# Redesigning a minibinder against a Prosthecobacter peptidoglycan endopeptidase

The target is a peptidoglycan endopeptidase from Prosthecobacter sp., possibly a single domain of the protein.

Target sequence: MAPPAIVPLYFNGVYAFAHETHPAVVHQLLAAANELVGKPYKWGGGHKVLFDNGFDCSGSVSHVLYRAKLLDKPLSSSAFSRYAWPGPGNYVTLFVKPGHHVFMQICGLRFDTSGTQTGEGPRWRASSRSYDGFYPRHPAWL

Starting binder sequence: NKILDRIEDRLQELMNKFMNRMEKRFKKRFGIPEDDEETDEMFDGIGETLQDMKDEIMEMLREMARRLQ

This is the structural model for those sequences.
């Protein structure tokens, strides 16, 4: 009997939570991401001040990774194209369109600044989107 | 340097206002939905380019200020 697939997150429509079977780092990532939900999109947000009042795409991804000790300084979308390891991860995948956009998927749930209204910032997004032009990267071992 | 920090804060504020206004006007002018991901990504890219230019200019100014001290 094959081992089960990665257990999905519990998602209540606004916030996402891990199960006890998920690694501690996944819990840390979700806590950090949940704190950003509802903050506005801010050009340059998260790059000079990690705990900012608004975030751009790469600033939000940088913040979440930093809080989980998977990044030690903010990166641009271009710089994320060389972050850690290429390809999809088991728990965490960054999808990078270099110089344009970056978002993340944690256990299959998308965390993204794009996809609703102009000026909305980072949040969990259950709707689908196009991944055309995005290259996957993932933190080592995840 | 407090003067350069204040200048940078002001530039960032102006960039935010400019980018938000331009994106909304672009979407309205061309009938693009507010949730259009491709347009959002285009403006993200423009914004990152502007941020890089601002950072480069500010670093040059801070280096000049350090040399004058």
């Amino acid at each position: 009997m094959a081992p089960p697939a990665i257990v999905p997150l519990y998602f209540n429509g606004v916030y996402a939570f891990a199960h006890e079977t998920h690694p501690a780092v996944v819990h840390q990532l979700l806590a950090a991401a949940n704190e950003l939900v509802g903050k506005p999109y801010k050009w340059g947000g998260g790059h000079k001040v990690l705990f900012d009042n608004g975030f751009d795409c790469s600033g939000s991804v940088s913040h979440v990774l930093y809080r989980a000790k998977l990044l030690d300084k903010p990166l641009s979308s271009s710089a994320f194209s060389r972050y850690a390891w290429p390809g999809p991860g088991n728990y965490v995948t960054l999808f990078v369109k270099p110089g344009h956009h970056v978002f993340m998927q944690i256990c299959g749930l998308r965390f993204d600044t794009s996809g609703t209204q102009t000026g909305e910032g980072p949040r969990w997004r259950a709707s689908s989107r196009s991944y055309d032009g995005f290259y996957p990267r993932h933190p080592a071992w995840l | 340097n407090k003067i350069l920090d204040r200048i940078e804060d002001r530039l960032q504020e102006l960039m935010n206002k400019f980018m938000n206004r331009m994106e909304k006007r672009f979407k309205k002018r061309f009938g693009i939905p507010e949730d259009d991901e491709e347009t959002d990504e285009m403006f993200d890219g423009i914004g990152e380019t502007l941020q890089d230019m601002k950072d480069e200019i500010m670093e040059m100014l801070r280096e000049m200020a350090r040399r004058l001290q």

All structures and binding changes described here are computational predictions, not laboratory measurements.

## E8R

Glu8, in the binder's first helix, forms a salt bridge with target Lys48. Introducing E8R lowers the predicted affinity, so the starting design remains the running best. The arginine lies against Lys48, and trading an attractive pair for neighbouring positive charges probably explains the loss.

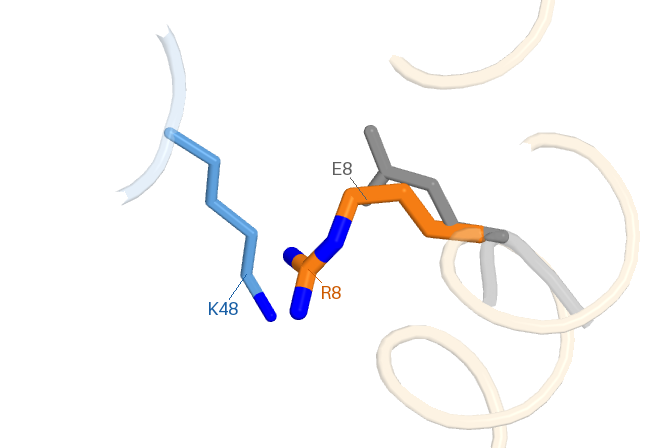
E8R beside target Lys48, with the old side chain gray, the new one orange and target residues blue. In every panel, a dashed line is a polar contact in that particular model; a bond that most other predictions lack is treated as absent in the text.

## E41D

Glu41, in the binder's second helix, pairs with target Lys97 and Arg129 and rests against His101 and Phe134. The E41D variant is a stronger predicted binder and becomes the running best. Aspartate gives up Lys97 and Phe134, keeps the Arg129 salt bridge, and hydrogen-bonds to His101 and Ser114. The shorter side chain seems to let the helix seat better, since binder Glu37 now pairs with target Arg110 and binder Gly45 makes a backbone hydrogen bond with target His100.

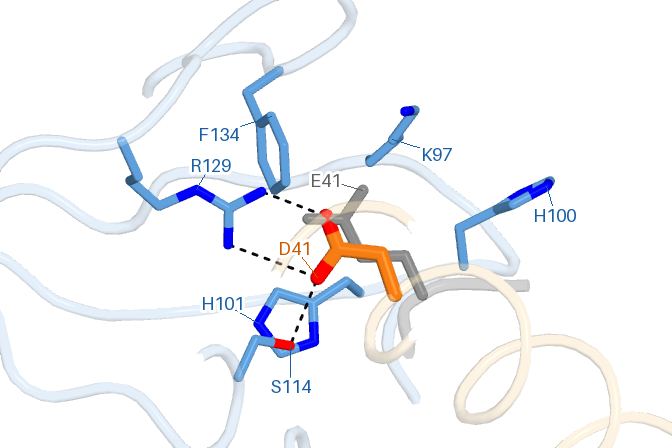
E41D among target Lys97, His101, Ser114, Arg129 and Phe134.

## N16Q

Binder Asn16, in the first helix, lies against target Trp43. The model suggests that N16Q does not affect recognition, and it is not kept. The longer amide reaches the Trp43 backbone with a hydrogen bond, apparently for little net gain.

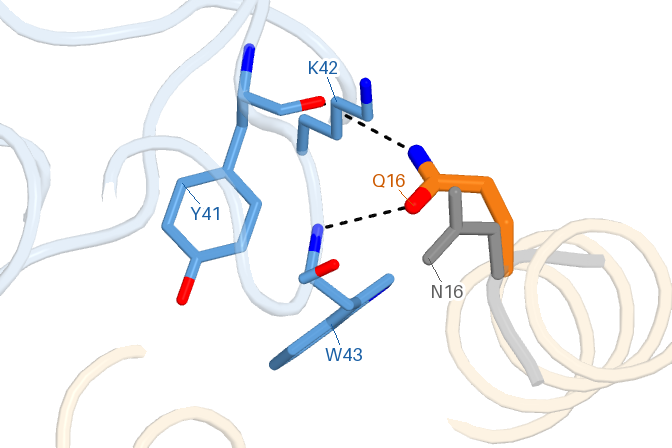
N16Q beside target Tyr41, Lys42 and Trp43.

## E48R

Binder Glu48, in the second helix, hydrogen-bonds to the target's Ser58 and Ser77 side chains and the Ser77 backbone. E48R weakens predicted binding and is dropped. Arginine finds a salt bridge with target Asp56 but loses the serine contacts. Hydroxyls and a backbone amide suit a carboxylate well, and that network is probably worth more than the new charge pair.

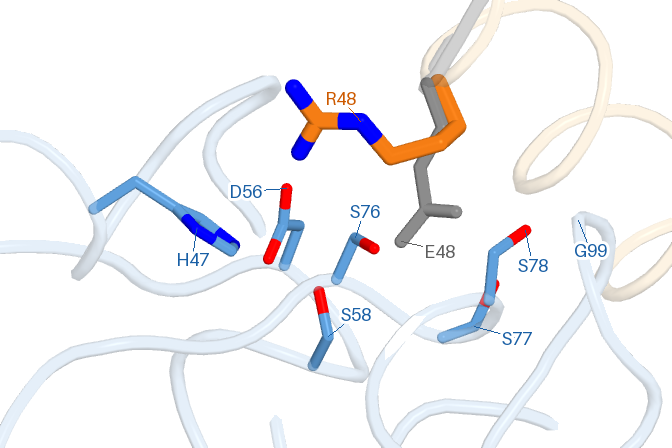
E48R near target Asp56, Ser58 and Ser77.

## D41Y

Binder Asp41 engages target His101, Ser114 and Arg129. Next to the running best, the D41Y variant is predicted to bind far worse, and aspartate stays. The complex is too uncertain to read contacts from, but a bulky neutral ring is likely a poor replacement for a compact acid in this polar site.

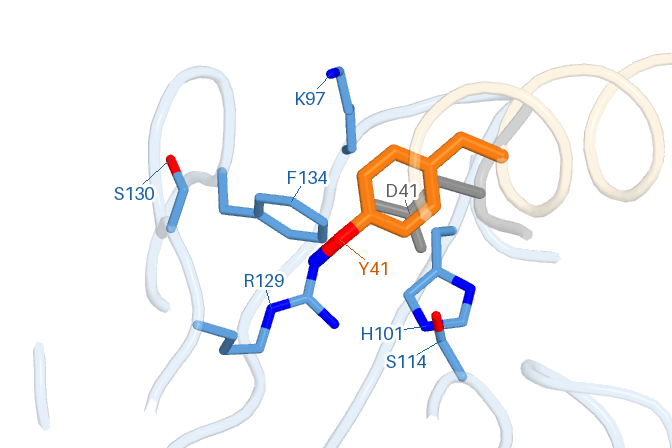
D41Y with target His101, Ser114 and Arg129.

## G47N

Binder Gly47, in the second helix, only grazes target Trp43. Introducing G47N leaves the predicted affinity about where it was, so glycine is retained. Asparagine leans on Trp43 and hydrogen-bonds to target Asp56 and the Gly44 backbone. Binder Glu48 meanwhile loses its bond to target Ser58, which may cancel the gain.

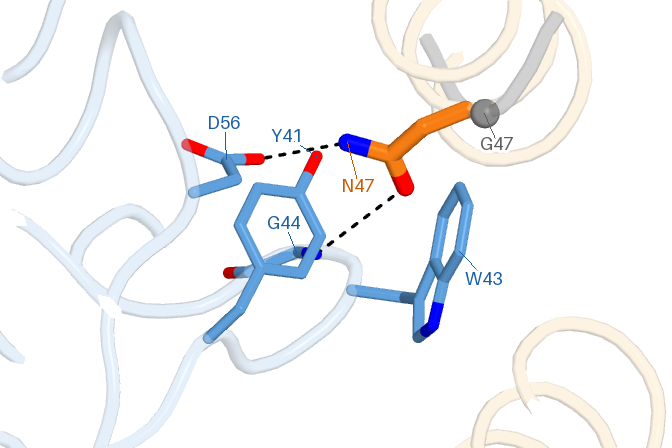
G47N near target Trp43, Gly44 and Asp56.

## E34D

Glu34, in the loop between the binder's helices, hydrogen-bonds to the side chain and backbone of target Thr118. The E34D variant is essentially no different in predicted binding and is set aside. Aspartate keeps the side-chain bond and swaps the backbone bond for contact with Gln117 and Thr118, seemingly an even trade.

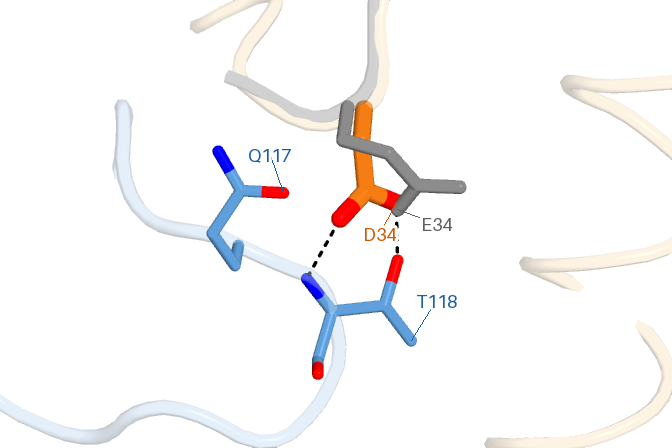
E34D beside target Gln117 and Thr118.

## N16Q, E34D, Q51V and M53K

Here N16Q and E34D join substitutions at binder Gln51, which touches target Gly44, and binder Met53, which has no steady partner. The model suggests that the set enhances recognition, and all four pass into the running best.

Val51 contacts both Trp43 and Gly44, placing a nonpolar group against the target's indole. Gln16 bonds to the backbone of target Tyr41 and Trp43, Asp34 holds Thr118, and Lys53 makes no lasting contact. Binder Asp55 also gains a salt bridge with target Lys48. N16Q and E34D are neutral alone, which makes valine a tempting explanation, but Lys53 or the combination could be responsible.

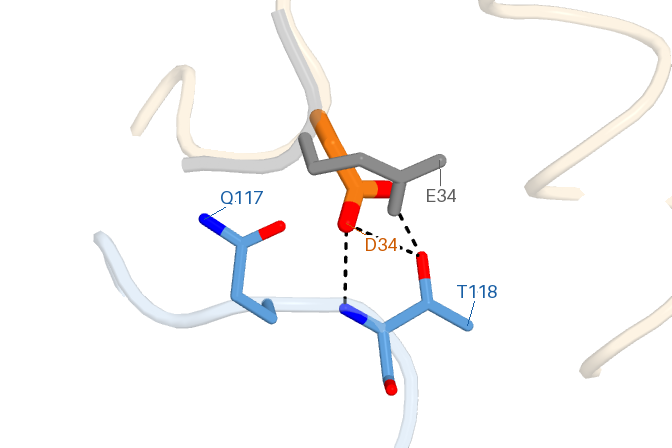
E34D, one of this variant's substitutions, beside target Gln117 and Thr118.

## E37W

Binder Glu37, in the second helix, pairs with target Arg110 and lies against Ser114, Gly115 and Arg129. E37W greatly weakens predicted binding and is discarded. Tryptophan touches Ser114, Arg129 and Ser130 but cannot make the salt bridge. Between the target's arginines, charge appears to matter more than added surface.

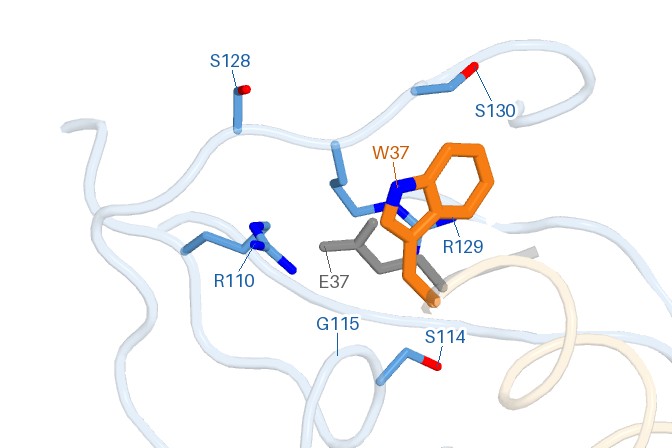
E37W among target Arg110, Ser114, Arg129 and Ser130.

## Q12D

Binder Gln12, in the first helix, touches target Lys42 and hydrogen-bonds to the Trp43 backbone. Next to the running best, the Q12D variant is predicted to bind about equally well, and glutamine stays. Aspartate makes no steady contact, so the glutamine's interactions probably contribute little.

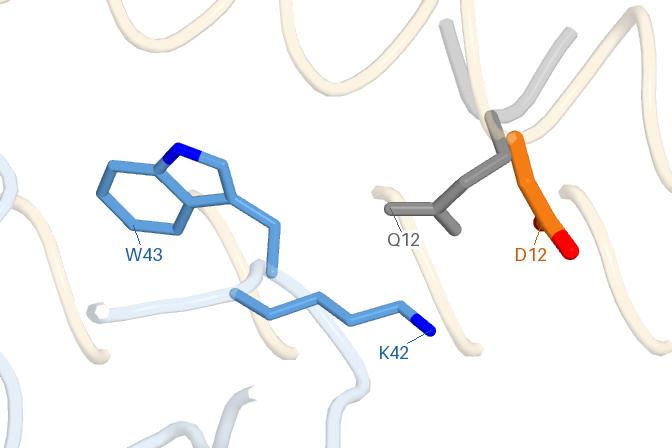
Q12D near target Lys42 and Trp43.

## Q16I, E37K, D41K and D44E

Binder Gln16 holds the target backbone around Trp43, while Glu37 and Asp41 pair with target Arg110 and Arg129. Binder Asp44 hydrogen-bonds to target Tyr41 and His101 and touches Cys57. Introducing these substitutions sharply lowers the predicted affinity, and none is kept. No reliable binding mode emerges. Lysines facing the arginines are the obvious suspects, though the effects cannot be separated.

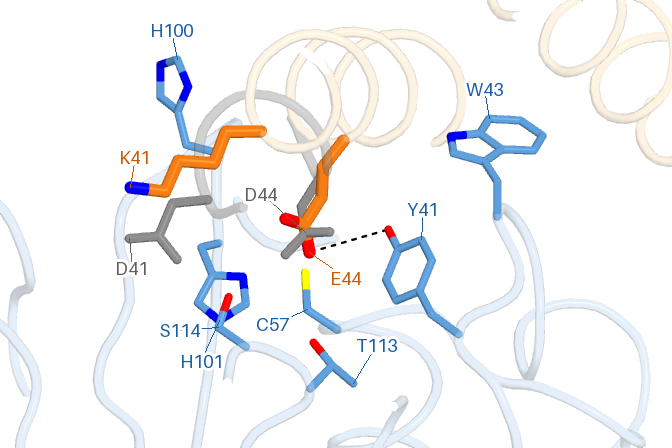
D44E and D41K near target Tyr41, Cys57, His101 and Ser114.

## Q16N, D41E, E48R and V51Q

This variant restores the starting residues at binder positions 16 and 51, both against target Trp43, and at 41, beside His101. It also puts arginine in place of the serine-binding Glu48. It is a much weaker predicted binder than the running best and is dropped.

Glu41 returns to target Lys97 and Phe134 without bonding to Ser114, and Arg48 again leaves the serines for Asp56. Asn16 loses its backbone bonds and Gln51 loses Trp43. The result fits the single substitutions at 41 and 48, although each change's share is unknown.

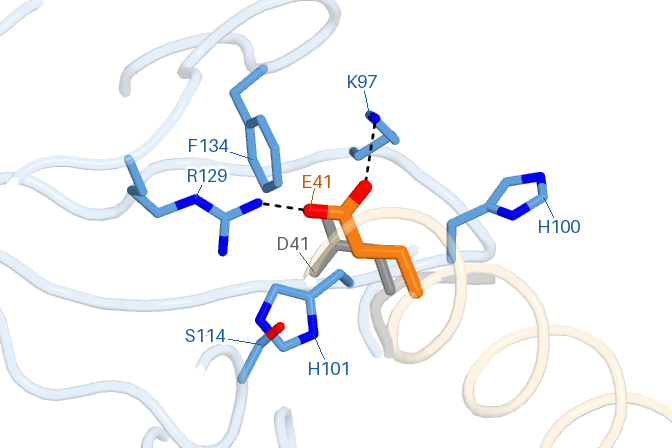
D41E among target Lys97, His101, Ser114, Arg129 and Phe134.

## E48M

Binder Glu48 bonds to target Ser58 and Ser77 while sitting close to the like charge of Asp56. The model suggests that E48M hinders recognition, so glutamate stays. Methionine only brushes Asp56 and Ser58. Relieving the repulsion apparently does not repay the lost hydrogen bonds.

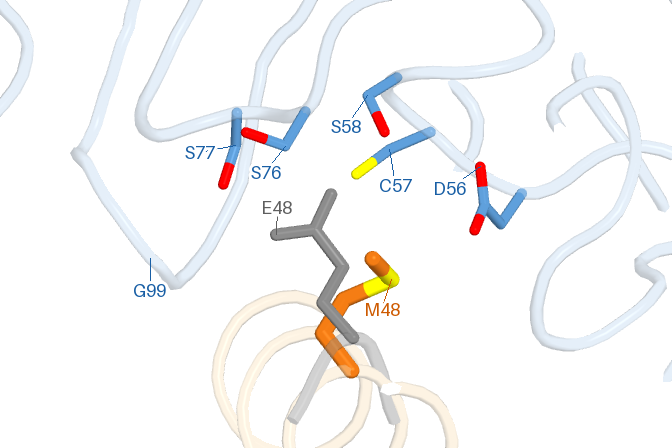
E48M near target Asp56, Ser58 and Ser77.

## Q16H, D34H, D44H and G47M

Binder Gln16 and Gly47 flank target Trp43, Asp34 holds Thr118, and Asp44 bonds to Tyr41 and His101. Together these substitutions greatly weaken predicted binding and are not carried forward. His16 and His34 lose their predecessors' hydrogen bonds. His44 gives up the Tyr41 bond but bonds to His101, Thr113 and Ser114, and Met47 covers Tyr41 and Trp43. Contacts alone do not explain so large a loss, though extra bulk at 44 and 47 may fit poorly.

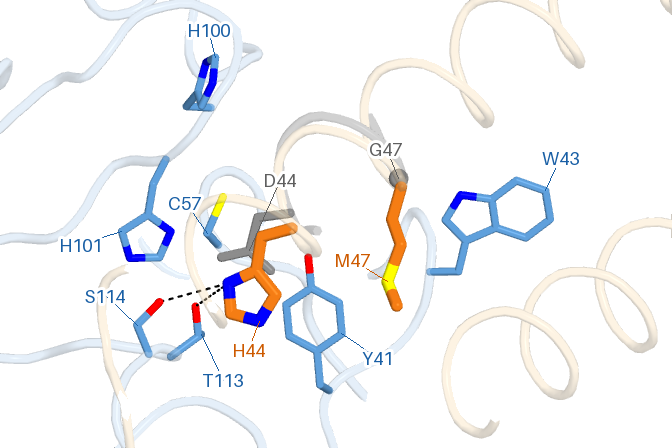
D44H and G47M near target Tyr41, Trp43, His101, Thr113 and Ser114.

## Q12I, M19Y, E37Q and E48N

Binder Gln12 and Met19 contact target Trp43, Glu37 pairs with Arg110, and Glu48 holds the serines. Next to the running best, this variant is predicted to bind far worse, and it is discarded. Ile12 touches Trp43 and Lys48, and Tyr19 adds a hydrogen bond to Tyr41. Gln37 loses the salt bridge, however, and Asn48 keeps only part of the serine network. Neutralizing both acids is a plausible cause, though not an isolated one.

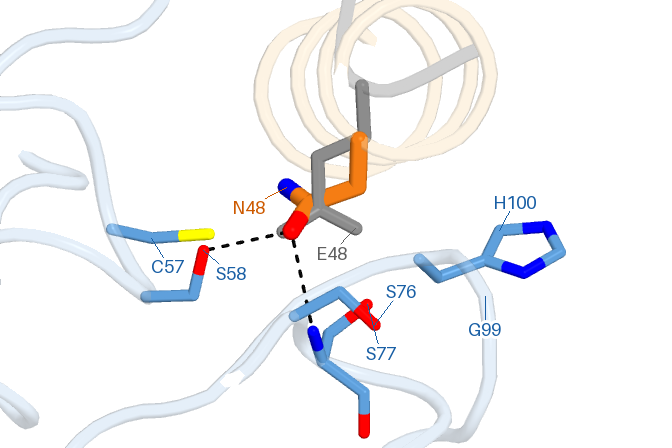
E48N near target Ser58 and Ser77.

## Q12R, Q16S, D41Q and D55A

Binder Gln12 and Gln16 bond to the target's Trp43 backbone, while Asp41 and Asp55 pair with target Arg129 and Lys48. Introducing this set lowers the predicted affinity greatly, leaving the running best unchanged. The binder cannot be placed with confidence. The lost acids may be to blame, and losing the charge at 41 echoes D41Y.

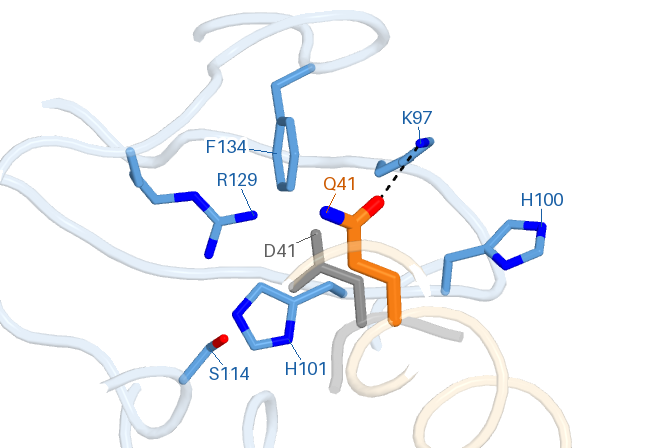
D41Q with target His101, Ser114 and Arg129.

## K24R

Binder Lys24, in the first helix, rests against target Thr118. The K24R variant is about the same in predicted binding, and lysine is retained. Arginine makes only glancing contact with Thr118, suggesting that little depends on this interaction.

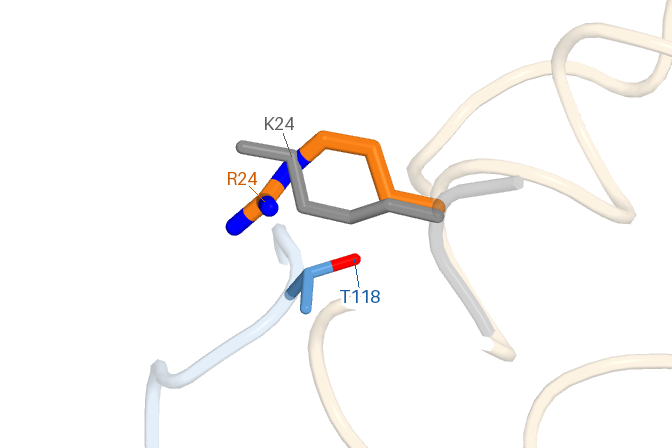
K24R beside target Thr118.

## F43A

Binder Phe43, in the second helix, makes only marginal contact with target Trp43. The model suggests that F43A hinders recognition, and it is dropped. Alanine's contact is similarly faint, so the interface does not explain the loss. The ring may instead support the packing of the binder's own helices.

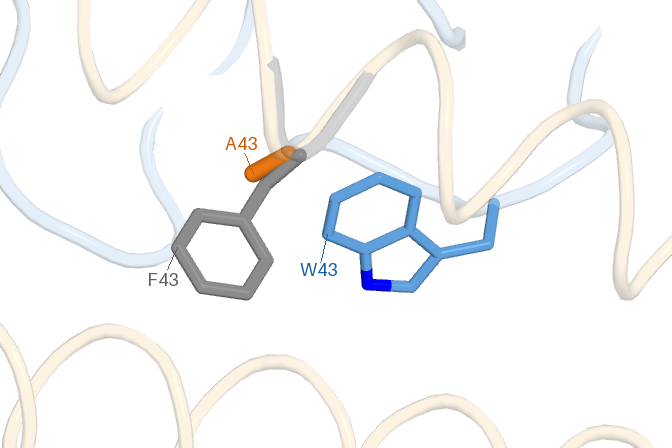
Binder substitution F43A near target Trp43.

## D40Q

Binder Asp40, in the second helix, touches target Ser114 and hydrogen-bonds to the Gly115 backbone. D40Q strengthens predicted binding and is carried forward. Glutamine keeps those contacts and also reaches the Thr116 backbone. Binder Asp35 now touches Thr116, and binder Lys27 bonds to Thr118. A longer amide that both donates and accepts hydrogen bonds probably matches this target loop better.

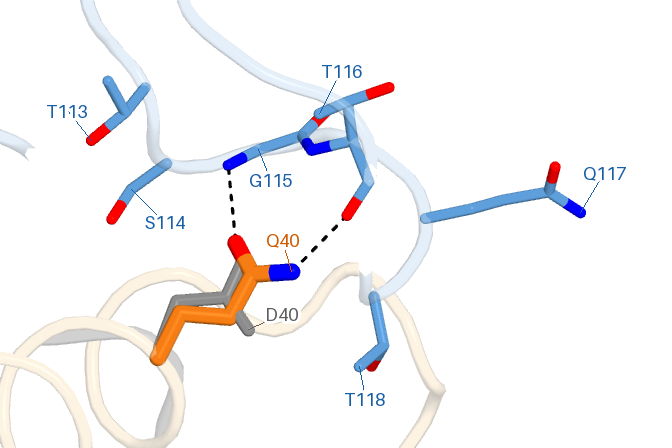
D40Q beside target Ser114, Gly115 and Thr116.

## What this target wants

The D40Q variant is the best design overall, carrying N16Q, E34D, D40Q, E41D, Q51V and M53K. Its interface is confidently modelled, and it is predicted to bind far better than the starting design.

Final binder sequence: NKILDRIEDRLQELMQKFMNRMEKRFKKRFGIPDDDEETQDMFDGIGETLVDKKDEIMEMLREMARRLQ

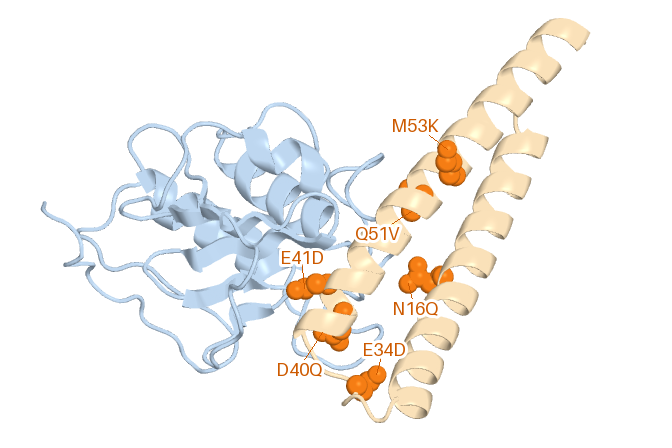
The final complex, with the target pale blue, the binder pale orange and side chains that differ from the start as orange spheres.

The predictions favor an acidic face on the binder's second helix, with Glu37 against target Arg110, a short Asp41 at His101, Ser114 and Arg129, and Glu48 at Ser58 and Ser77. Binder Asp44 also looks worth keeping, although it is only changed in combinations. Glutamine is favored at binder position 40 for the target's Gly115–Thr116 backbone, as are Glu8 opposite target Lys48 and the binder's Phe43 ring.

Binder Gln16, Met19 and Val51 surround target Trp43 in the best design, but their individual value is unproven. Binder positions 12, 16, 24, 34 and 47 tolerate the single substitutions tried. The predictions argue against aromatic bulk at 37 or 41, arginine at 8, and giving up the carboxylate at 48, even for a new salt bridge.